# A nanobody interface on a YqcC-like protein from Cardiobacterium

The starting design was a nanobody (VHH) that sat against a YqcC-like domain-containing protein from Cardiobacterium, engaging it with all three complementarity-determining regions (CDRs). All structures and outcomes described here were predicted by a structural model, and none was verified by measurement.

Target sequence: MNALEHMHELLAALELALLEAGWWGDASPDDAALTSIEPFCVDTLRFSEWLQWVYIPKMRDYIASQGALPERSGLLAIAEEAWRGSAEDTRGLLLVMRALDGLVNNDAATPQHLQEVRRRYQRH

Starting nanobody: QLQLVESGGGLVQAGGSMRLSCAASGTIDFYIMGWHRQAPGKQRELVAKIGFGSTKYDDSVKGRFTISRDNTKNTVYLQMNSLKVEDTAVYYCAARNFFAPGYDYWGQGTQVTVSS

Here is the predicted structure of the unmutated complex.
């Protein structure tokens, strides 16, 4: 499975992980919130909303138009800060964040991260 | 790799206007673009940045500078009006990958000199 196929798999797992946490919404934020100039729309969106409504669609657009992954990813650090002390169980989401960063940054531990995500979100 | 090349700098009288351009070697569709400047002996500072429908300006340039982008030409502009001697600096174009914090690519800079 090539890197783009792994990315599609992780984006599907991210949707499942957001559902698991109870954070998959069915109403889009308005356009102004989605186009914030700040990193991760930190001034207008919760991080889970940014993942659902901005990150997932934009990554799909990126790989469709560029045929490659972006050169750098920095999701895990932001996720850990955003979800520190959360009442919800975010362990699955953090596994996905680690795997996304690993895949894009070409981290040597990426195969292990992918397997952990598959154990949690894939059926056999 | 995205390469950024600035142009349009030079010498201008105080109160005058100047337009800077930043040509990118590939698509800027997925980048937050920005202009930074560095005066002699000072740290590089943000001047303006532009995303996918919003802009942000440093307080020192609000009302005088306008950032814009033309994604069909992979080009970013900085229109500078009512220039002051304090605007004298090397101006750098920068691009931030949407999927990570921090700027990934920088141009070599263009000198802007404002004389009194």

Residues are numbered sequentially along each chain, not by an antibody scheme.

The nanobody's Phe30, Phe98 and Phe99 covered a helical surface around the target's Lys58 and Tyr62. Along one target loop, Ile37 lay against the binder's Ile32, Lys49 and Lys56, and Glu38 formed salt bridges with those lysines. On another, the target's Glu71 was hydrogen-bonded to Tyr105 of CDR3, while its Arg72 paired with the binder's Asp104.

## The contact surface of CDR3

The first mutant combined P101L and Y105D, and its predicted effect was neutral. Pro101 had rested on the target's Phe40 and made a backbone hydrogen bond to Arg72, whereas leucine leaned on target Ile78. Asp105 lost the tyrosine's hold on target Glu71, but the backbone of the binder's Gln1 bonded to that residue instead. Gains may have offset losses, and the starting design remained the running best.

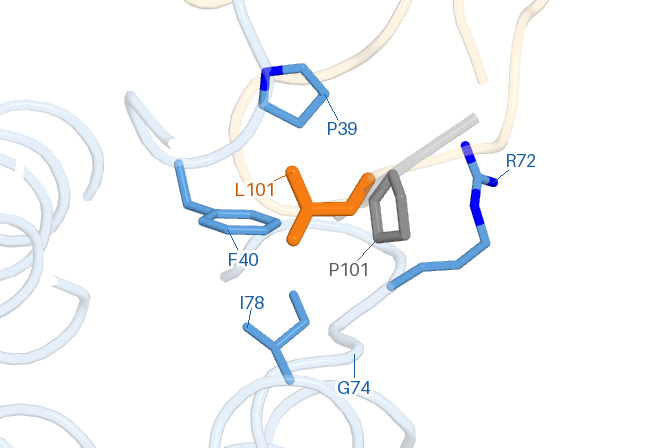
P101L beside target Phe40, Arg72 and Ile78, with the old side chain in gray, the new one in orange and target residues in blue. In every panel, a dashed line is a polar contact in that particular model; the discussion ignores those that don't recur across predictions.

F98L left the nanobody about as likely to bind, by the model, and was not kept. Phenylalanine had touched the target's Trp50, Val54 and Lys58, and the smaller leucine gave up Trp50. An aromatic ring thus appeared dispensable here.

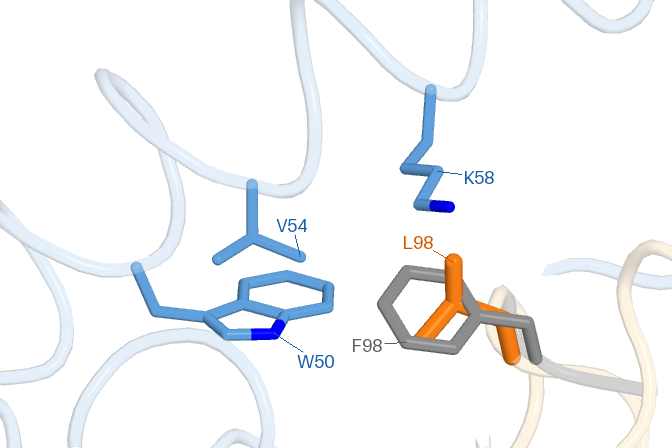
F98L with target Trp50, Val54 and Lys58.

## CDR2 and the target segment from Ala32 to Glu38

Together, F52E, G53T and S54K gave a better predicted binder, which became the running best. Phe52 had only grazed the target, while Glu52 formed a salt bridge with its Lys58. Ser54 had hydrogen-bonded to the target backbone at Thr35 and Ile37; the longer lysine reached the backbone of Ala32 and lay along Ala32 and Thr35. The binder's Thr53 made little contact, and its Arg96 gained a hydrogen bond to the backbone of target Ile37. Lysine offers both a hydrocarbon stem and a donor at its tip, which may suit this site, but no single change could be credited.

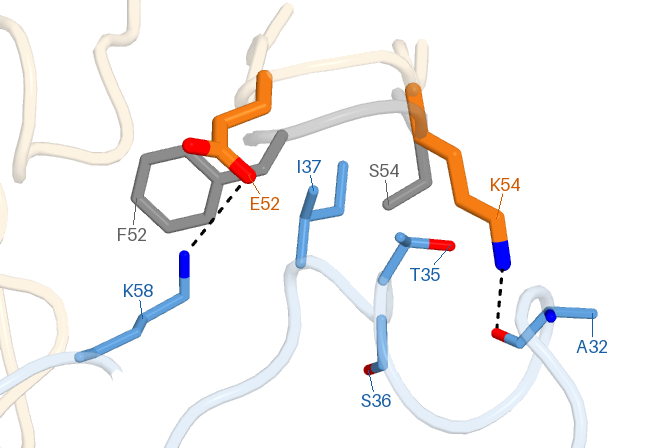
S54K and F52E with target Ala32, Thr35, Ile37 and Lys58.

E52D was predicted neither to stabilize nor to destabilize the complex. The shorter aspartate lost the salt bridge to target Lys58, suggesting that this pairing contributed little. Glu52 stayed.

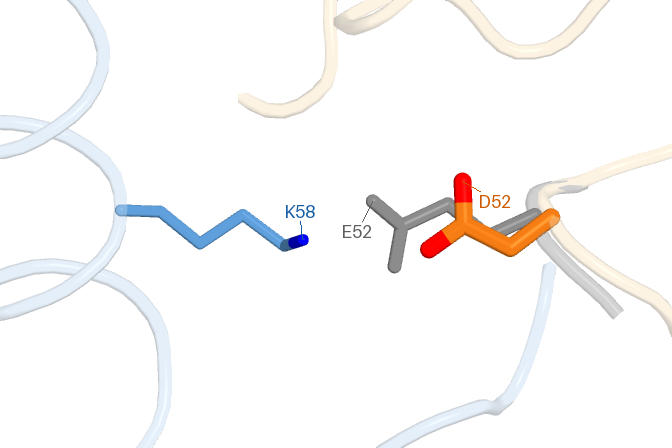
E52D beside target Lys58.

With K56H, the predicted effect was again neutral. Histidine gave up the salt bridge to target Glu38 and only brushed Ile37. The binder's Lys49 also paired with Glu38, which may have made the loss tolerable. Lys56 was retained.

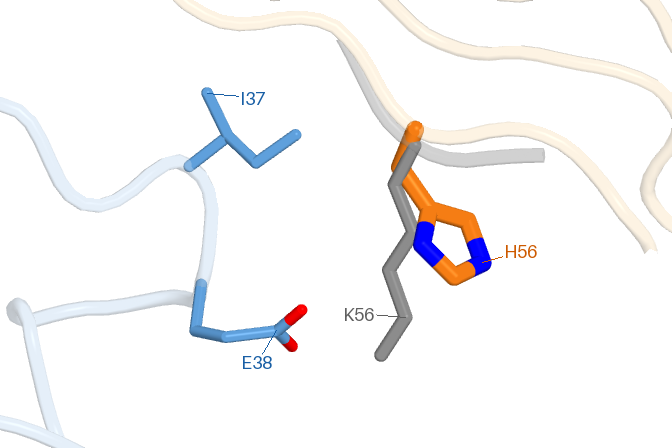
K56H with target Ile37 and Glu38.

## The tip and flank of CDR3

F98L returned alongside A100G, and the pair was predicted to stabilize the complex. Both changes entered the running best, although the contacts did not explain the gain. Residue 98 lay against target Lys58 before and after, residue 100 still scarcely met target Phe40, and the binder's Asp104 came close to the like charge of target Glu71. Glycine may have let the loop settle differently, but it was never tested alone, and the earlier neutral F98L had a different CDR2.

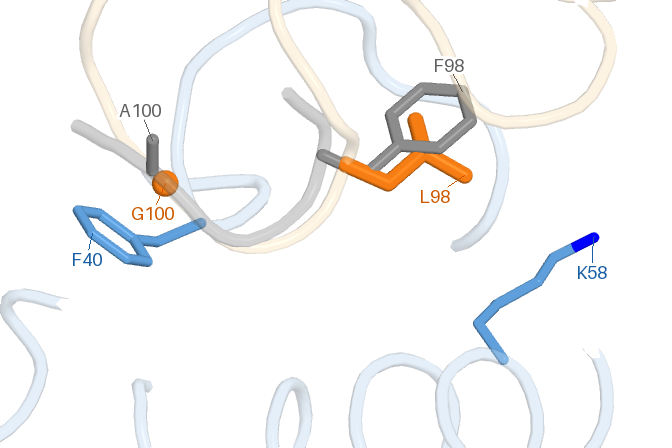
F98L and A100G with target Phe40 and Lys58.

P101A with D104F produced an equivalent predicted binder and was set aside. Neither new residue held a lasting contact, so packing on target Phe40 and a salt bridge to target Arg72 disappeared. Removing the aspartate's negative charge from beside target Glu71 may have compensated.

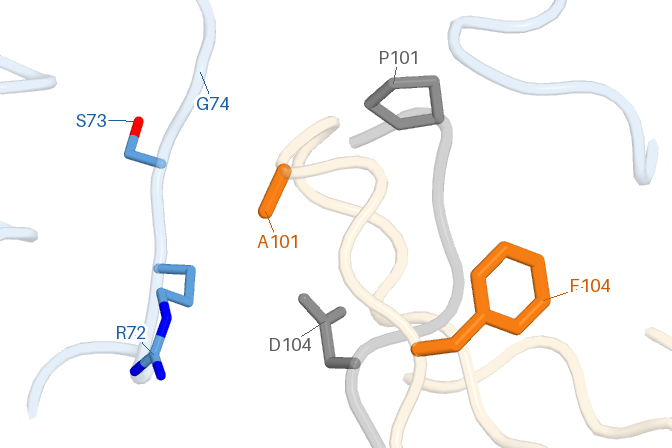
P101A and D104F near target Arg72, Ser73 and Gly74, with the old binder laid onto the new pose.

## Around the Ile37 and Glu71 loops

The mutant carrying K49T, K54L and R96V was far less likely to bind, by the model. Thr49 still touched target Ile37 but could not form the salt bridge to Glu38. Leu54 and Val96, whose side chains cannot donate hydrogen bonds, lost the bonds to the target backbone at Ala32 and Ile37, along with their close packing. Long, basic side chains probably suited this stretch of acidic and backbone oxygens, though their individual shares were unresolved. All three were retained.

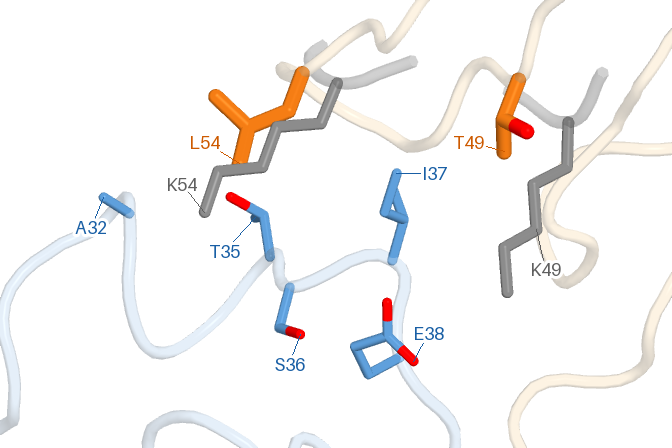
K54L and K49T with target Ala32, Thr35, Ile37 and Glu38.

For E52A with N97E, the predicted effect was negative, and the running best stood. By this stage Glu52 had no persistent target contact, and alanine had none either. Asn97 had hydrogen-bonded to target Glu71; glutamate lost that bond, and the one from the binder's Tyr31 to Glu71 also vanished. Placing an acid near an acid was the likelier cause, though it was not isolated.

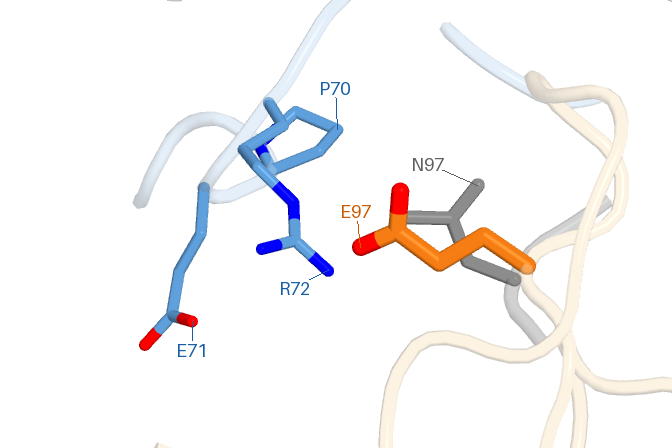
N97E beside target Pro70, Glu71 and Arg72.

I32L alone made a poorer predicted binder and was dropped. Both isomers lay against target Ile37, but the binder's Lys54 and Leu98 lost their packing on target Ala32 and Lys58, respectively. New contacts with target Glu71 and Arg72 evidently did not compensate. The different branching may have shifted how the nanobody sat.

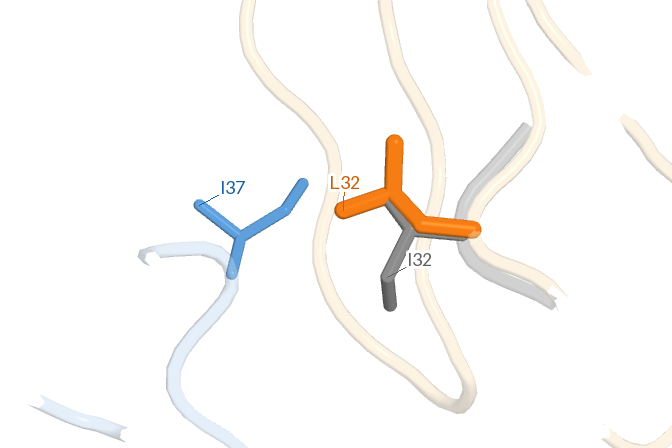
I32L against target Ile37.

T55V made no appreciable difference to predicted binding and was not adopted. Threonine and the similarly shaped valine both merely skimmed target Ile37, so the hydroxyl seemed unimportant.

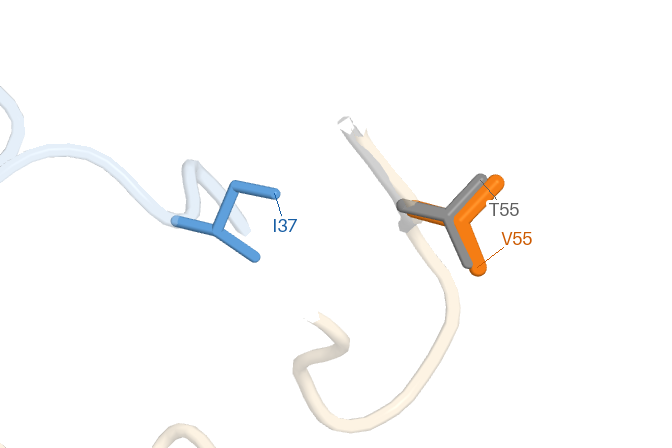
T55V near target Ile37.

The combination of K54F, K56Y and Y105H was predicted to destabilize the complex greatly and was discarded. Phe54 lost the hydrogen bond to the backbone of target Ala32, and Tyr56 exchanged the salt bridge with target Glu38 for packing on Ile37. His105 preserved a hydrogen bond to target Glu71, but the binder's Tyr31 and Asn97 lost theirs. Since K56H had been tolerated, the missing salt bridge alone was an unlikely explanation.

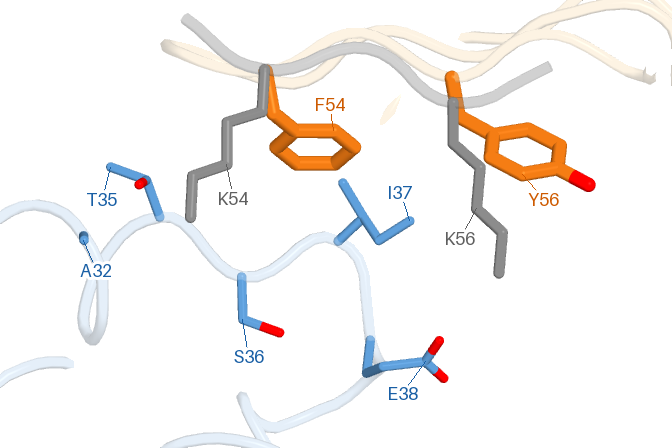
K54F and K56Y with target Ala32, Thr35, Ile37 and Glu38.

K49S, N97Y and D104K yielded a far poorer predicted binder, which was also discarded. The model could not place it reliably, so its contacts were unknown. The replaced residues had bonded to the target's Glu38, Glu71 and Arg72, respectively, and disturbing both target loops at once may have been too much.

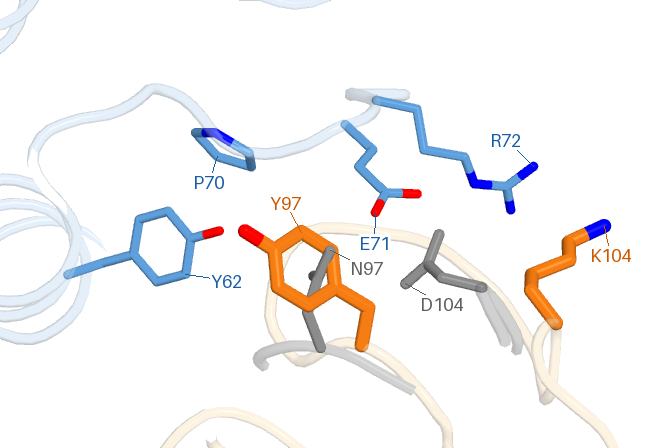
N97Y and D104K with target Tyr62, Pro70, Glu71 and Arg72.

When F30V, K54Y and P101F were combined, the predicted effect was strongly negative, and none was kept. Val30 held on to target Tyr62 but lost Asp61, while Phe101 touched target Phe40 and Ile78. Tyr54 still lay on target Ala32 and Thr35, but without the backbone hydrogen bond. Every mutant that replaced Lys54 thus fared far worse in the model. Each also carried other changes, however, and each lost the bonds from the binder's Tyr31 and Asn97 to target Glu71.

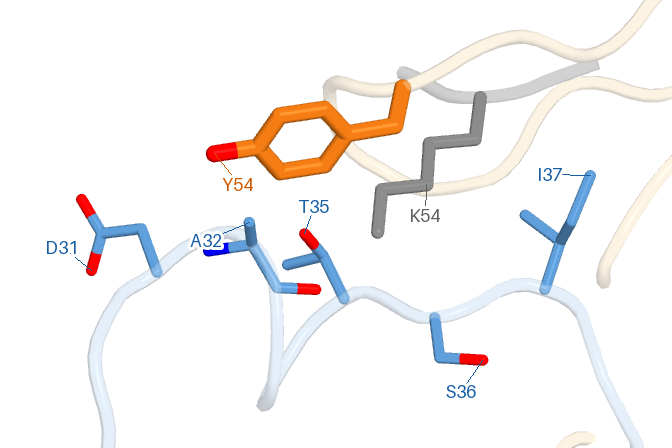
K54Y with target Asp31, Ala32, Thr35 and Ile37.

The T55M mutant was about as likely to bind as the running best, by the model. Despite its length, methionine made only glancing contact with target Ile37, as valine had. Thr55 remained.

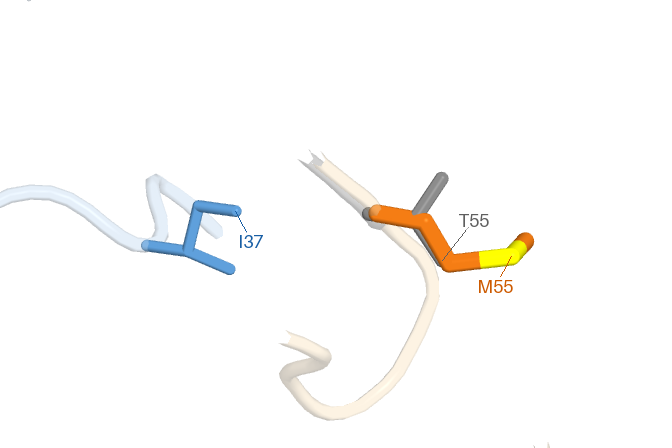
T55M near target Ile37.

## Facing Glu71 and Arg72

G102D was predicted to stabilize the complex and joined the running best. Glycine had hardly reached target Arg72, whereas aspartate lay against it and formed a salt bridge. Elsewhere, the binder's Lys54 gained packing on target Ile37. The gain belonged to this single change, most plausibly through charge pairing with the arginine.

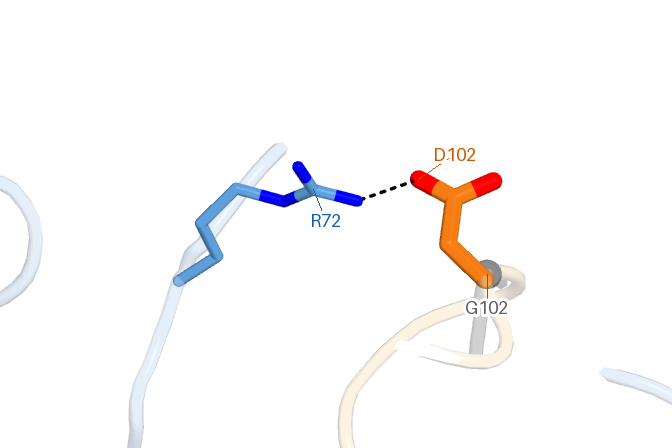
G102D beside target Arg72.

Y31H, D102R and Y105I made the nanobody less likely to bind, by the model, and were not carried forward. Arg102 lost the aspartate's contact with target Arg72, as might be expected of like charges. Both tyrosines had packed against target Glu71 and hydrogen-bonded to it, while His31 and Ile105 only brushed it. Any of these losses could have contributed.

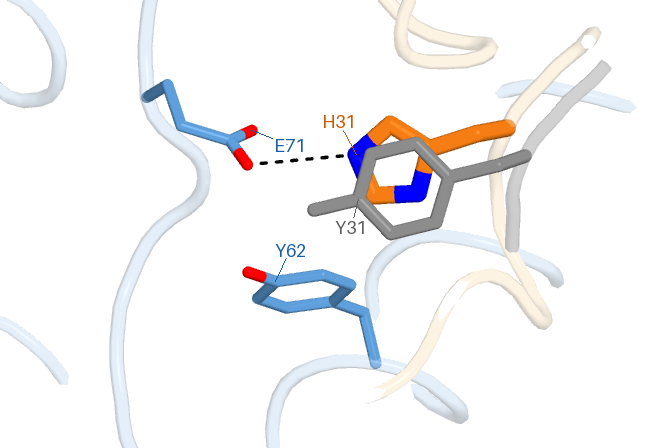
Y31H with target Tyr62 and Glu71.

## The interface as a whole

The overall best design carried F52E, G53T, S54K, F98L, A100G and G102D. It was a far better predicted binder than the start, and its interface was modelled with confidence.

Final nanobody: QLQLVESGGGLVQAGGSMRLSCAASGTIDFYIMGWHRQAPGKQRELVAKIGETKTKYDDSVKGRFTISRDNTKNTVYLQMNSLKVEDTAVYYCAARNLFGPDYDYWGQGTQVTVSS

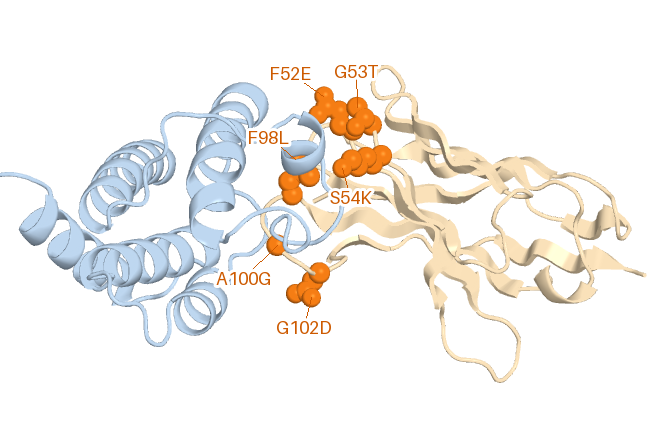
The whole final complex, with the target in pale blue, the binder in pale orange and the side chains that differ from the start as orange spheres.

Along the target segment from Ala32 to Pro39, the predictions favored long, basic side chains on the binder: Lys49 to pair with Glu38, and Lys54 and Arg96 to hydrogen-bond to the backbone. Against target Ile37, they preferred isoleucine to leucine at binder position 32. The helical surface around target Lys58 and Tyr62 was covered by the binder's hydrophobic Phe30, Leu98 and Phe99, the last of which was never varied. At the other loop, the predictions favored neutral hydrogen-bond donors (Tyr31, Asn97 and Tyr105) facing target Glu71, and an acid, Asp102, facing target Arg72.

Binder positions 52, 55 and 56 tolerated the single changes tried. The predictions disfavored hydrophobic or aromatic replacements for Lys54, shorter uncharged residues at 49 and 96, an acid at 97 and a positive charge at 102, although each of these cautions came from mutants with several changes.